Client: What chemical problem does this site pose?

Consultant: The target, a pyruvate kinase C-terminal domain-containing protein, presents a surface crowded with arginines, beside small nonpolar patches and a glycine-rich loop. A binder has to accommodate charged side chains, greasy ones and exposed backbone together. Every structure and outcome here is computed, and none is measured.

Client: The target sequence is: MGVERTTLYFDEPGQQHTDETLRAARRRAEELGIRDIVVASTRGETGVKAVEVFDGYNVVVVTHATGFREPGAQELSEEVAERIRGGGGKVLTATHVFAGAARAIRRKFETATPVEVIAQTLRLFGQGTKVCVEIVAMAADAGLIPVDRDVIAIAGTGRGADTALVIKPAHASRLFEMAVREIIAKPRG

The starting design, an 84-residue minibinder, is: MPGMSPGNRREAEGLIRRLWEKGRDTNDQEIIDAAHYIAELLRHAAVDAELRRLIRIDAHDLALMDPYARPLAREVRRLVRRLS

The two are predicted to dock like this:
């Protein structure tokens, strides 16, 4: 017997959907008893909102890796990071699993890498879907979420959020043990 | 920017600003990396064929990963062709 679930589809992607995405994700977290939330937030704005919406939850805010523009430079200010931590959230800054070394190999050898094919395949379901899968693996590898229960991942096409998924997590080295169980919200595409 | 005509320099500076803005407007590390990498390499692209090669790779990938960046990527590729 199947179970019907409603998905929130947006006609256009974008940060204007952030509050609605967060609220839909919060409602589904309550319905499923999910306590672990992973949110993409390069500059921290979505992260600050998420720790407020998910007060009392385990909220992991994943940022852009340090050092791209200049050695040691980071887009997330320490002031915003402290606001996230003050709200009970955790900040994760690390190499993104579909970037990093794969980009170096692509550039050095001018070849597509399997990791880039995975990332592009996930983008068939929207940019936020690719980011959600990516940040869950990062959070699992950082030891910030368990891998034995479902989490909700939240990300967007650009700034903010327009995508929320229920995910069975996995470590990056076991990526294909991950499952996207539900799509709570996404742009139609 | 060594080796650039004044016209090409003005175009490159405009593209660099737009590439930085693209990278700040997304949470996707791959898109951010491609956009910002191109922006940094453009500064010396007129005098370094290896940088032009790298820019072509990342401009292609930027357009593939982000359809909204296709016009920007096209302009980057056009400039790099003129510098070649």
């Amino acid at each position: 017997m199947g179970v019907e679930r409603t998905t929130l589809y947006f006609d256009e992607p974008g940060q204007q959907h952030t509050d609605e995405t967060l609220r839909a994700a919060r409602r589904r977290a309550e319905e499923l008893g999910i306590r672990d939330i992973v949110v993409a937030s390069t500059r921290g704005e979505t992260g600050v909102k998420a720790v407020e919406v998910f007060d009392g939850y385990n909220v992991v805010v994943v940022t852009h890796a340090t050092g791209f523009r200049e050695p040691g430079a980071q887009e997330l200010s320490e002031e915003v990071a402290e606001r996230i931590r003050g709200g009970g959230g955790k900040v994760l800054t690390a190499t993104h699993v579909f970037a990093g070394a794969a980009r170096a190999i692509r550039r050095k050898f001018e070849t597509a890498t399997p990791v880039e094919v995975i990332a592009q395949t996930l983008r068939l379901f929207g940019q936020g879907t690719k980011v959600c899968v990516e940040i869950v693996a990062m959070a699992a590898d950082a030891g910030l979420i368990p891998v034995d229960r479902d989490v909700i991942a939240i990300a967007g096409t650009g700034r903010g959020a327009d995508t929320a998924l229920v995910i069975k997590p996995a470590h990056a080295s076991r990526l294909f043990e991950m499952a996207v169980r539900e799509i709570i919200a996404k742009p139609r595409g | 920017m060594p080796g650039m005509s004044p016209g090409n320099r003005r175009e490159a500076e405009g593209l660099i600003r737009r590439l930085w803005e693209k990278g700040r407007d997304t949470n996707d590390q791959e898109i951010i990396d491609a956009a910002h990498y191109i922006a940094e390499l453009l500064r010396h692209a007129a005098v370094d064929a290896e940088l032009r090669r790298l820019i072509r790779i990342d401009a292609h990938d930027l357009a593939l990963m982000d359809p909204y960046a296709r016009p920007l990527a096209r302009e980057v590729r056009r400039l790099v062709r003129r510098l070649s």

Does changing the binder's tryptophan 20 to aspartate damage binding?

Consultant: It doesn't; predicted binding is stable. In the first helix, Trp20 rests against the target's Arg69, and aspartate forms a salt bridge there instead. The interactions seem interchangeable, and tryptophan stays.

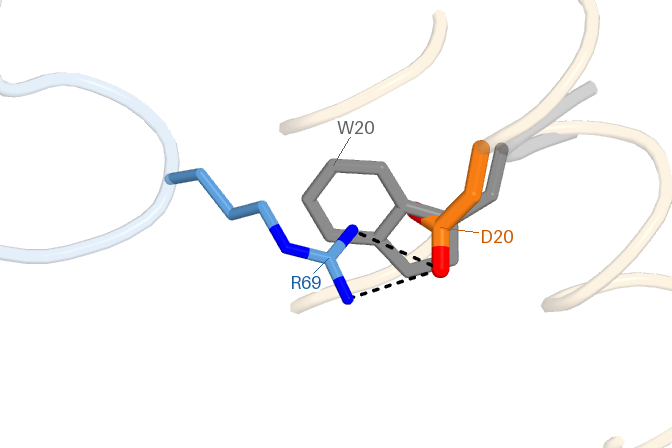
Tryptophan 20 to aspartate beside the target's Arg69, with the old side chain gray, the new one orange and target residues blue. In every panel, a dashed line is a polar contact in that particular model; the description keeps to bonds found in a majority of the models.

Client: After changing aspartate 33 to methionine, how does the binder compare with the best design so far?

Consultant: It is predicted to bind worse. Asp33, in the second helix, only grazes the target. Methionine reaches the target's Phe68 and Arg103, but the binder's Asp28 loses its hold on the target's Gln127. The added packing may not repay that shift and the loss of an acid near arginines.

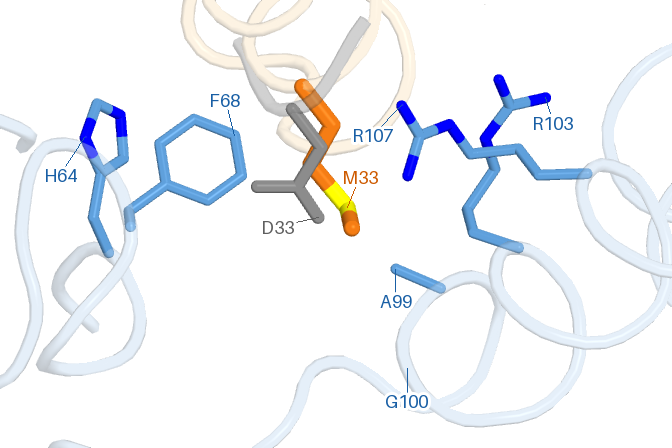
Aspartate 33 to methionine, with the target's Phe68, Ala99, Arg103 and Arg107.

Client: Does the isoleucine 31 to tyrosine variant bind more or less tightly?

Consultant: Far less tightly, by prediction. Ile31, also in the second helix, just brushes the target's Gln127. With tyrosine, no reliable bound arrangement emerges, so crowding by the ring is only a guess.

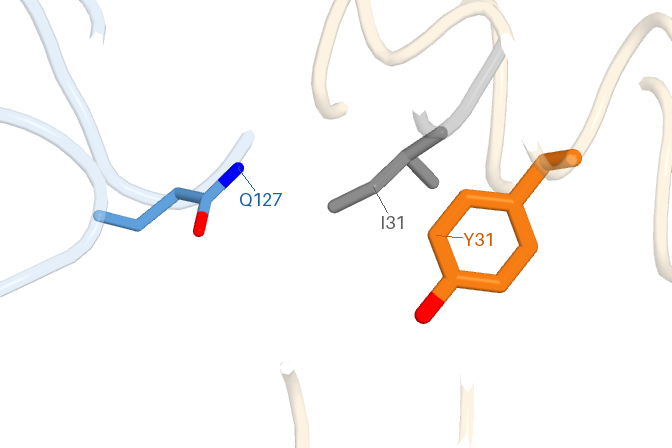
Isoleucine 31 to tyrosine near the target's Gln127, overlaid on the earlier design's pose.

Client: Is changing glutamate 30 to lysine harmful?

Consultant: It is; predicted binding suffers badly. The binder's Glu30 lies against the target's Phe98 and Ala99 and forms salt bridges with Arg123 and Lys130. The lysine variant has no convincing placement, plausibly because those positive partners now repel it.

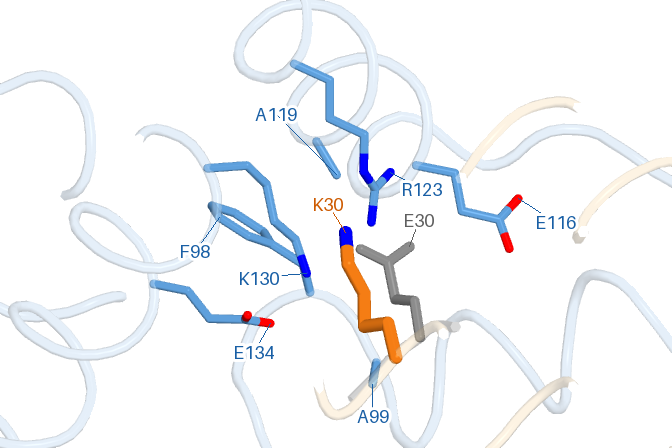
Glutamate 30 to lysine, overlaid on the earlier design's pose, with the target's Phe98, Ala99, Arg123 and Lys130.

Client: How does the binder compare after changing isoleucine 57 to lysine?

Consultant: It is expected to bind far worse. In the third helix, Ile57 nestles against the target's Arg106 and Glu110. Lysine leaves the binding geometry uncertain; it may trade a snug nonpolar contact for an unwelcome charge beside arginine.

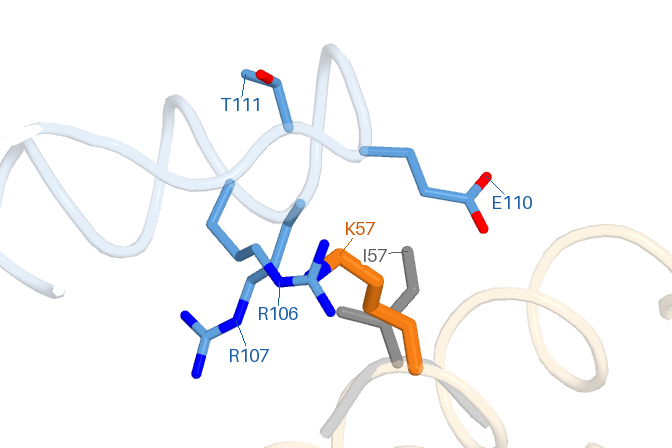
Isoleucine 57 to lysine, overlaid on the earlier design's pose, with the target's Arg106, Arg107 and Glu110.

Client: Does changing aspartate 61 to serine give tighter or weaker binding?

Consultant: Much weaker predicted binding. Asp61, a turn further along that helix, pairs with the target's Arg103 and Arg106. Serine still touches Arg106 but cannot form salt bridges, which probably explains the drop.

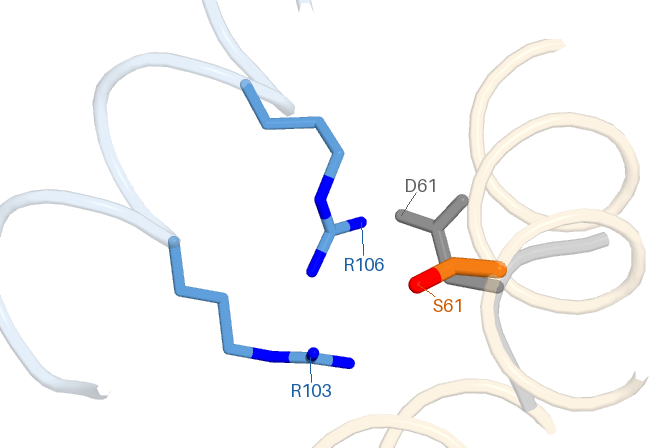
Aspartate 61 to serine, with the target's Arg103 and Arg106.

Client: Does changing glutamate 30 to threonine hurt?

Consultant: It does; modelled binding falls steeply. Threonine keeps contact with the target's Ala99 and hydrogen-bonds to Arg123, but the salt bridges and the Phe98 contact disappear. A neutral hydrogen bond seems a poor substitute for charge here.

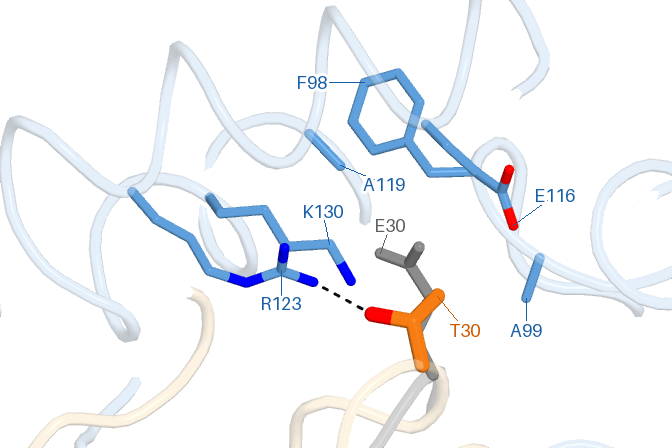
Glutamate 30 to threonine, with the target's Phe98, Ala99, Arg123 and Lys130.

Client: Where does changing leucine 54 to glutamine leave the binder?

Consultant: Behind the best design so far in predicted binding. Leu54, in the third helix, leans on the target's Arg107, whereas glutamine hydrogen-bonds to that residue's backbone. Arginine has a hydrocarbon stem, which leucine may cover better.

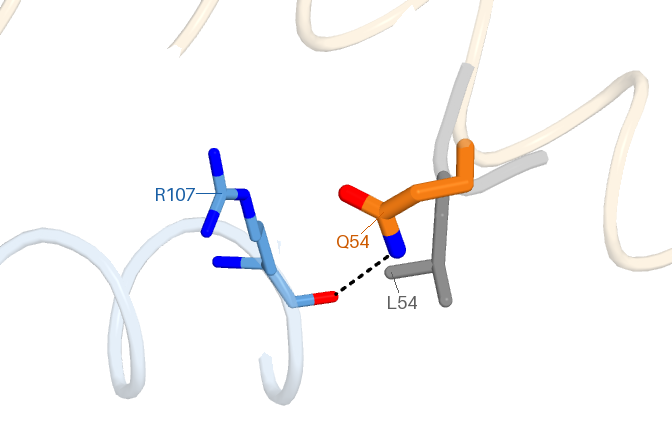
Leucine 54 to glutamine beside the target's Arg107.

Client: Does the asparagine 27 to glutamine variant bind more or less tightly?

Consultant: More tightly, by prediction. Asn27, in the loop between the binder's first and second helices, touches the target's Ala40 and hydrogen-bonds to Thr42 and the Gly158 backbone. Glutamine gives up Thr42 but bonds to the backbone of Gly156, Gly158 and Gly160, and fits against Ala40, Val131 and Ala155. Its extra carbon apparently carries the amide further into the glycine-rich loop. This becomes the best design so far, and Gln27 is carried forward.

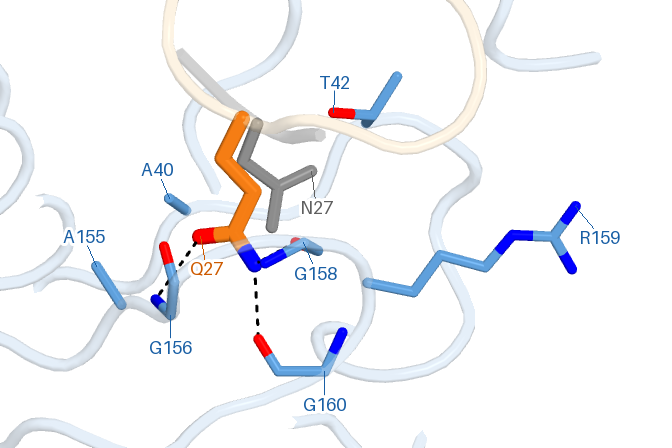
Asparagine 27 to glutamine, with the target's Ala40, Thr42, Ala155, Gly156, Gly158 and Gly160.

Client: Does changing leucine 54 to threonine damage binding?

Consultant: It does; predicted binding suffers. Threonine loses leucine's contact with the target's Arg107 and merely skims Glu110. As with glutamine, the likely cost is lost nonpolar packing.

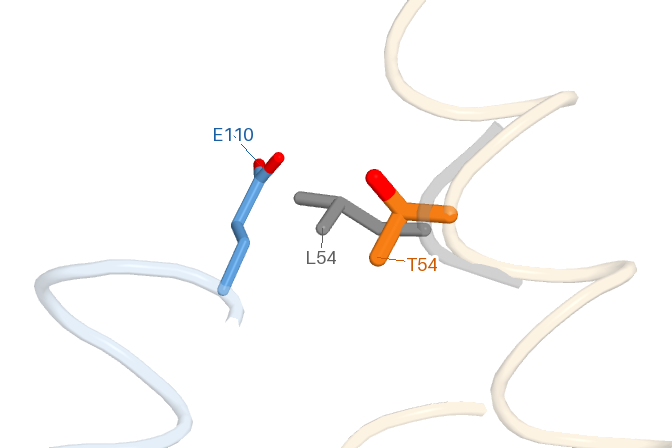
Leucine 54 to threonine near the target's Glu110, with the old binder overlaid on the new pose.

Client: How does the binder compare after changing alanine 34 to proline?

Consultant: It is predicted to bind far worse. Ala34 hardly meets the target's Arg103, while proline presses against it. The contacts don't explain the loss, but proline lacks a backbone amide hydrogen and may distort the binder's second helix.

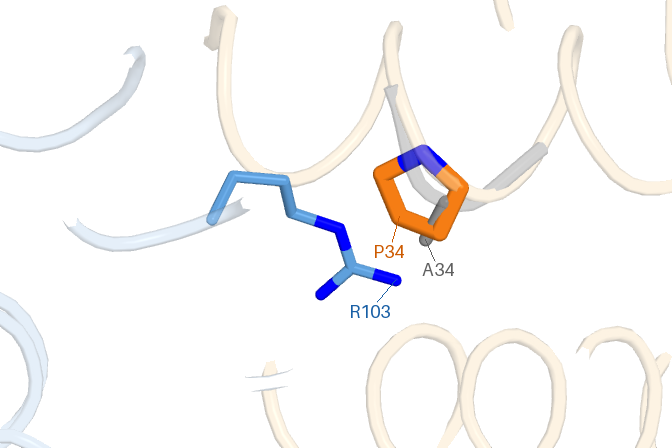
Alanine 34 to proline beside the target's Arg103.

Client: Is binding tighter or weaker with aspartate 66 changed to glutamate?

Consultant: Much weaker, in the predictions. Either acid, in the loop after the binder's third helix, hydrogen-bonds to the target's Gln127. Elsewhere, though, the binder's Asp25 loses its salt bridge, backbone bond and packing with the target's Arg159. The longer side chain may shift how the binder sits.

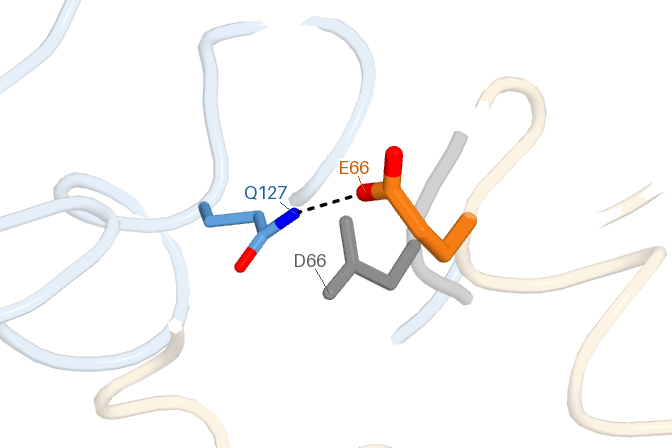
Aspartate 66 to glutamate beside the target's Gln127.

Client: Is changing aspartate 61 to leucine harmful?

Consultant: It is; expected binding drops sharply. Leucine cannot replace aspartate's salt bridges to the target's Arg103 and Arg106, and the variant finds no dependable docking position. Together with serine, this suggests that the charge matters.

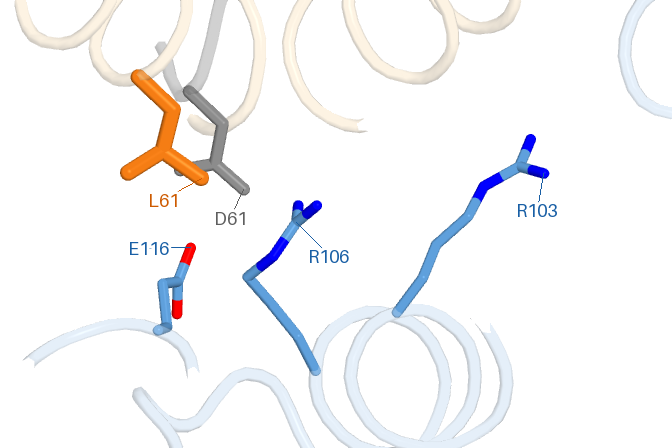
Aspartate 61 to leucine, with the target's Arg103, Arg106 and Glu116.

Client: After changing isoleucine 32 to alanine, how does the binder compare?

Consultant: It is predicted to bind better. In the second helix, Ile32 contacts the target's His64 and Phe68; alanine keeps only Phe68. Meanwhile the binder's Gln29, Ile31 and Asp33 gain contacts with the target's His96, Gln127 and Arg103, respectively. Less bulk may let the helix settle more comfortably. Ala32 joins Gln27 in the best design so far.

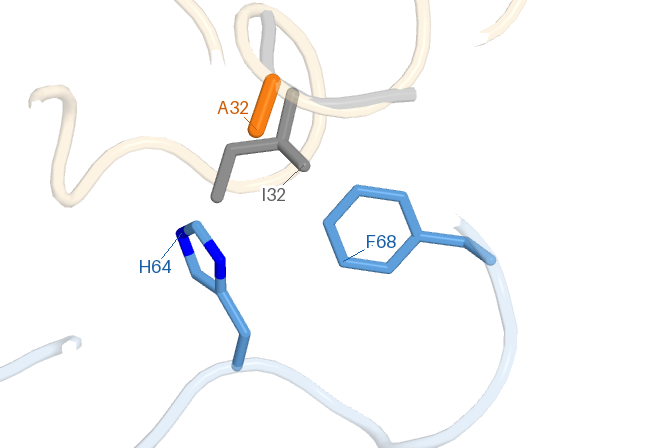
Isoleucine 32 to alanine, with the target's His64 and Phe68.

Client: Does the glutamate 30 to aspartate variant bind more or less tightly?

Consultant: About equally, by prediction. Aspartate loses contact with the target's Phe98 but retains the salt bridges to Arg123 and Lys130. Given lysine and threonine, negative charge appears to matter more than length. Glutamate stays.

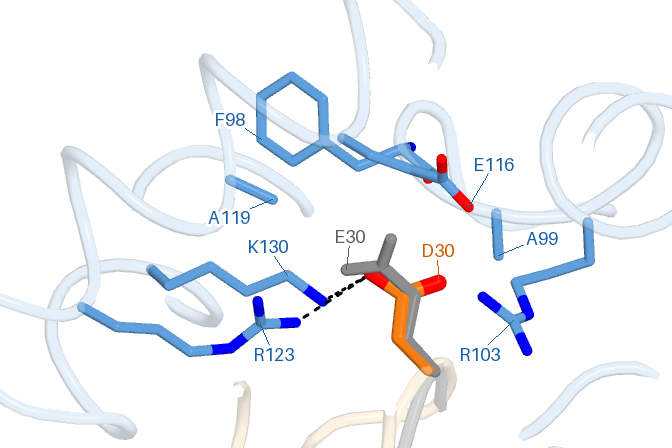
Glutamate 30 to aspartate, with the target's Phe98, Ala99, Arg123 and Lys130.

Client: Does changing leucine 41 to aspartate damage binding?

Consultant: It doesn't; predicted binding improves. Leu41, further along the second helix, has no lasting contact with the target, while aspartate forms a salt bridge with the target's Arg107. That pairing probably outweighs the salt bridges that the binder's Asp33 loses to Arg103 and Arg107. Asp41 is added to the best design so far.

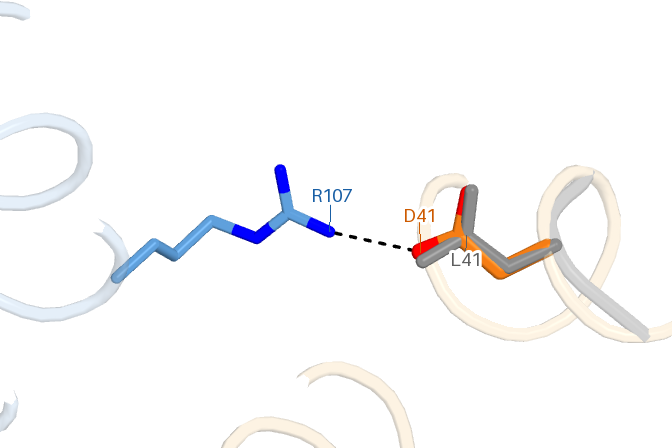
Leucine 41 to aspartate beside the target's Arg107.

Client: How does the binder compare after changing proline 67 to glutamate?

Consultant: It is expected to bind comparably. Neither side chain, in the binder's fourth helix, engages the target consistently, so the new charge seems to lack a partner. Proline stays.

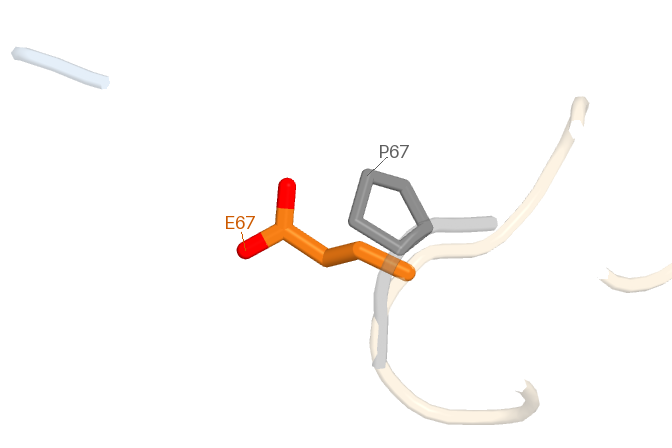
Proline 67 to glutamate, with no target residue close enough to be drawn.

Client: Which design is best overall?

Consultant: The one combining asparagine 27 to glutamine, isoleucine 32 to alanine and leucine 41 to aspartate. It is predicted to bind far better than the starting design, with a confidently modelled interface.

Its sequence is: MPGMSPGNRREAEGLIRRLWEKGRDTQDQEIADAAHYIAEDLRHAAVDAELRRLIRIDAHDLALMDPYARPLAREVRRLVRRLS

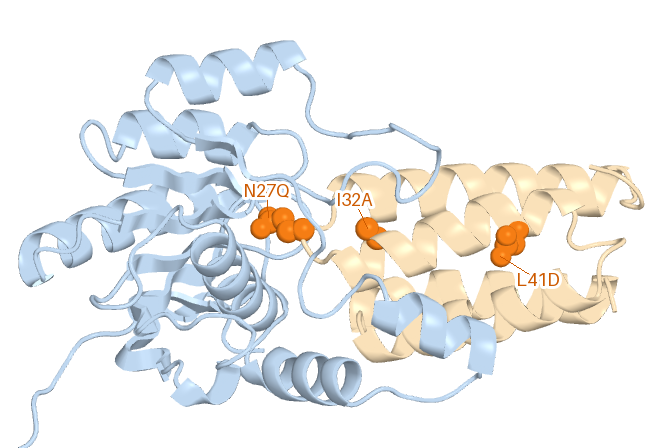
The final complex, with the target pale blue, the binder pale orange and side chains that differ from the start as orange spheres.

Client: What does this target want from a binder?

Consultant: The predictions favor acids placed directly against its positive residues. Binder position 30 takes glutamate or aspartate facing the target's Arg123 and Lys130, Asp61 faces Arg103 and Arg106, and Asp41 faces Arg107. The binder's Asp25, Asp28 and Asp58 also form salt bridges, though no variant tests them directly. Extra acid at binder position 20 or 67 brings no clear gain.

They also favor shape: on the binder, glutamine at 27 to reach the target's glycine-rich backbone, a small side chain at 32, and nonpolar Leu54 and Ile57 against the target's Arg107 and Arg106.

They disfavor losing the negative charge at binder position 30 or 61, polar replacements at 54, lysine at 57, tyrosine at 31, methionine at 33 and proline at 34. Even lengthening Asp66 to glutamate is costly in the predictions, so keeping the right charge does not guarantee a good fit.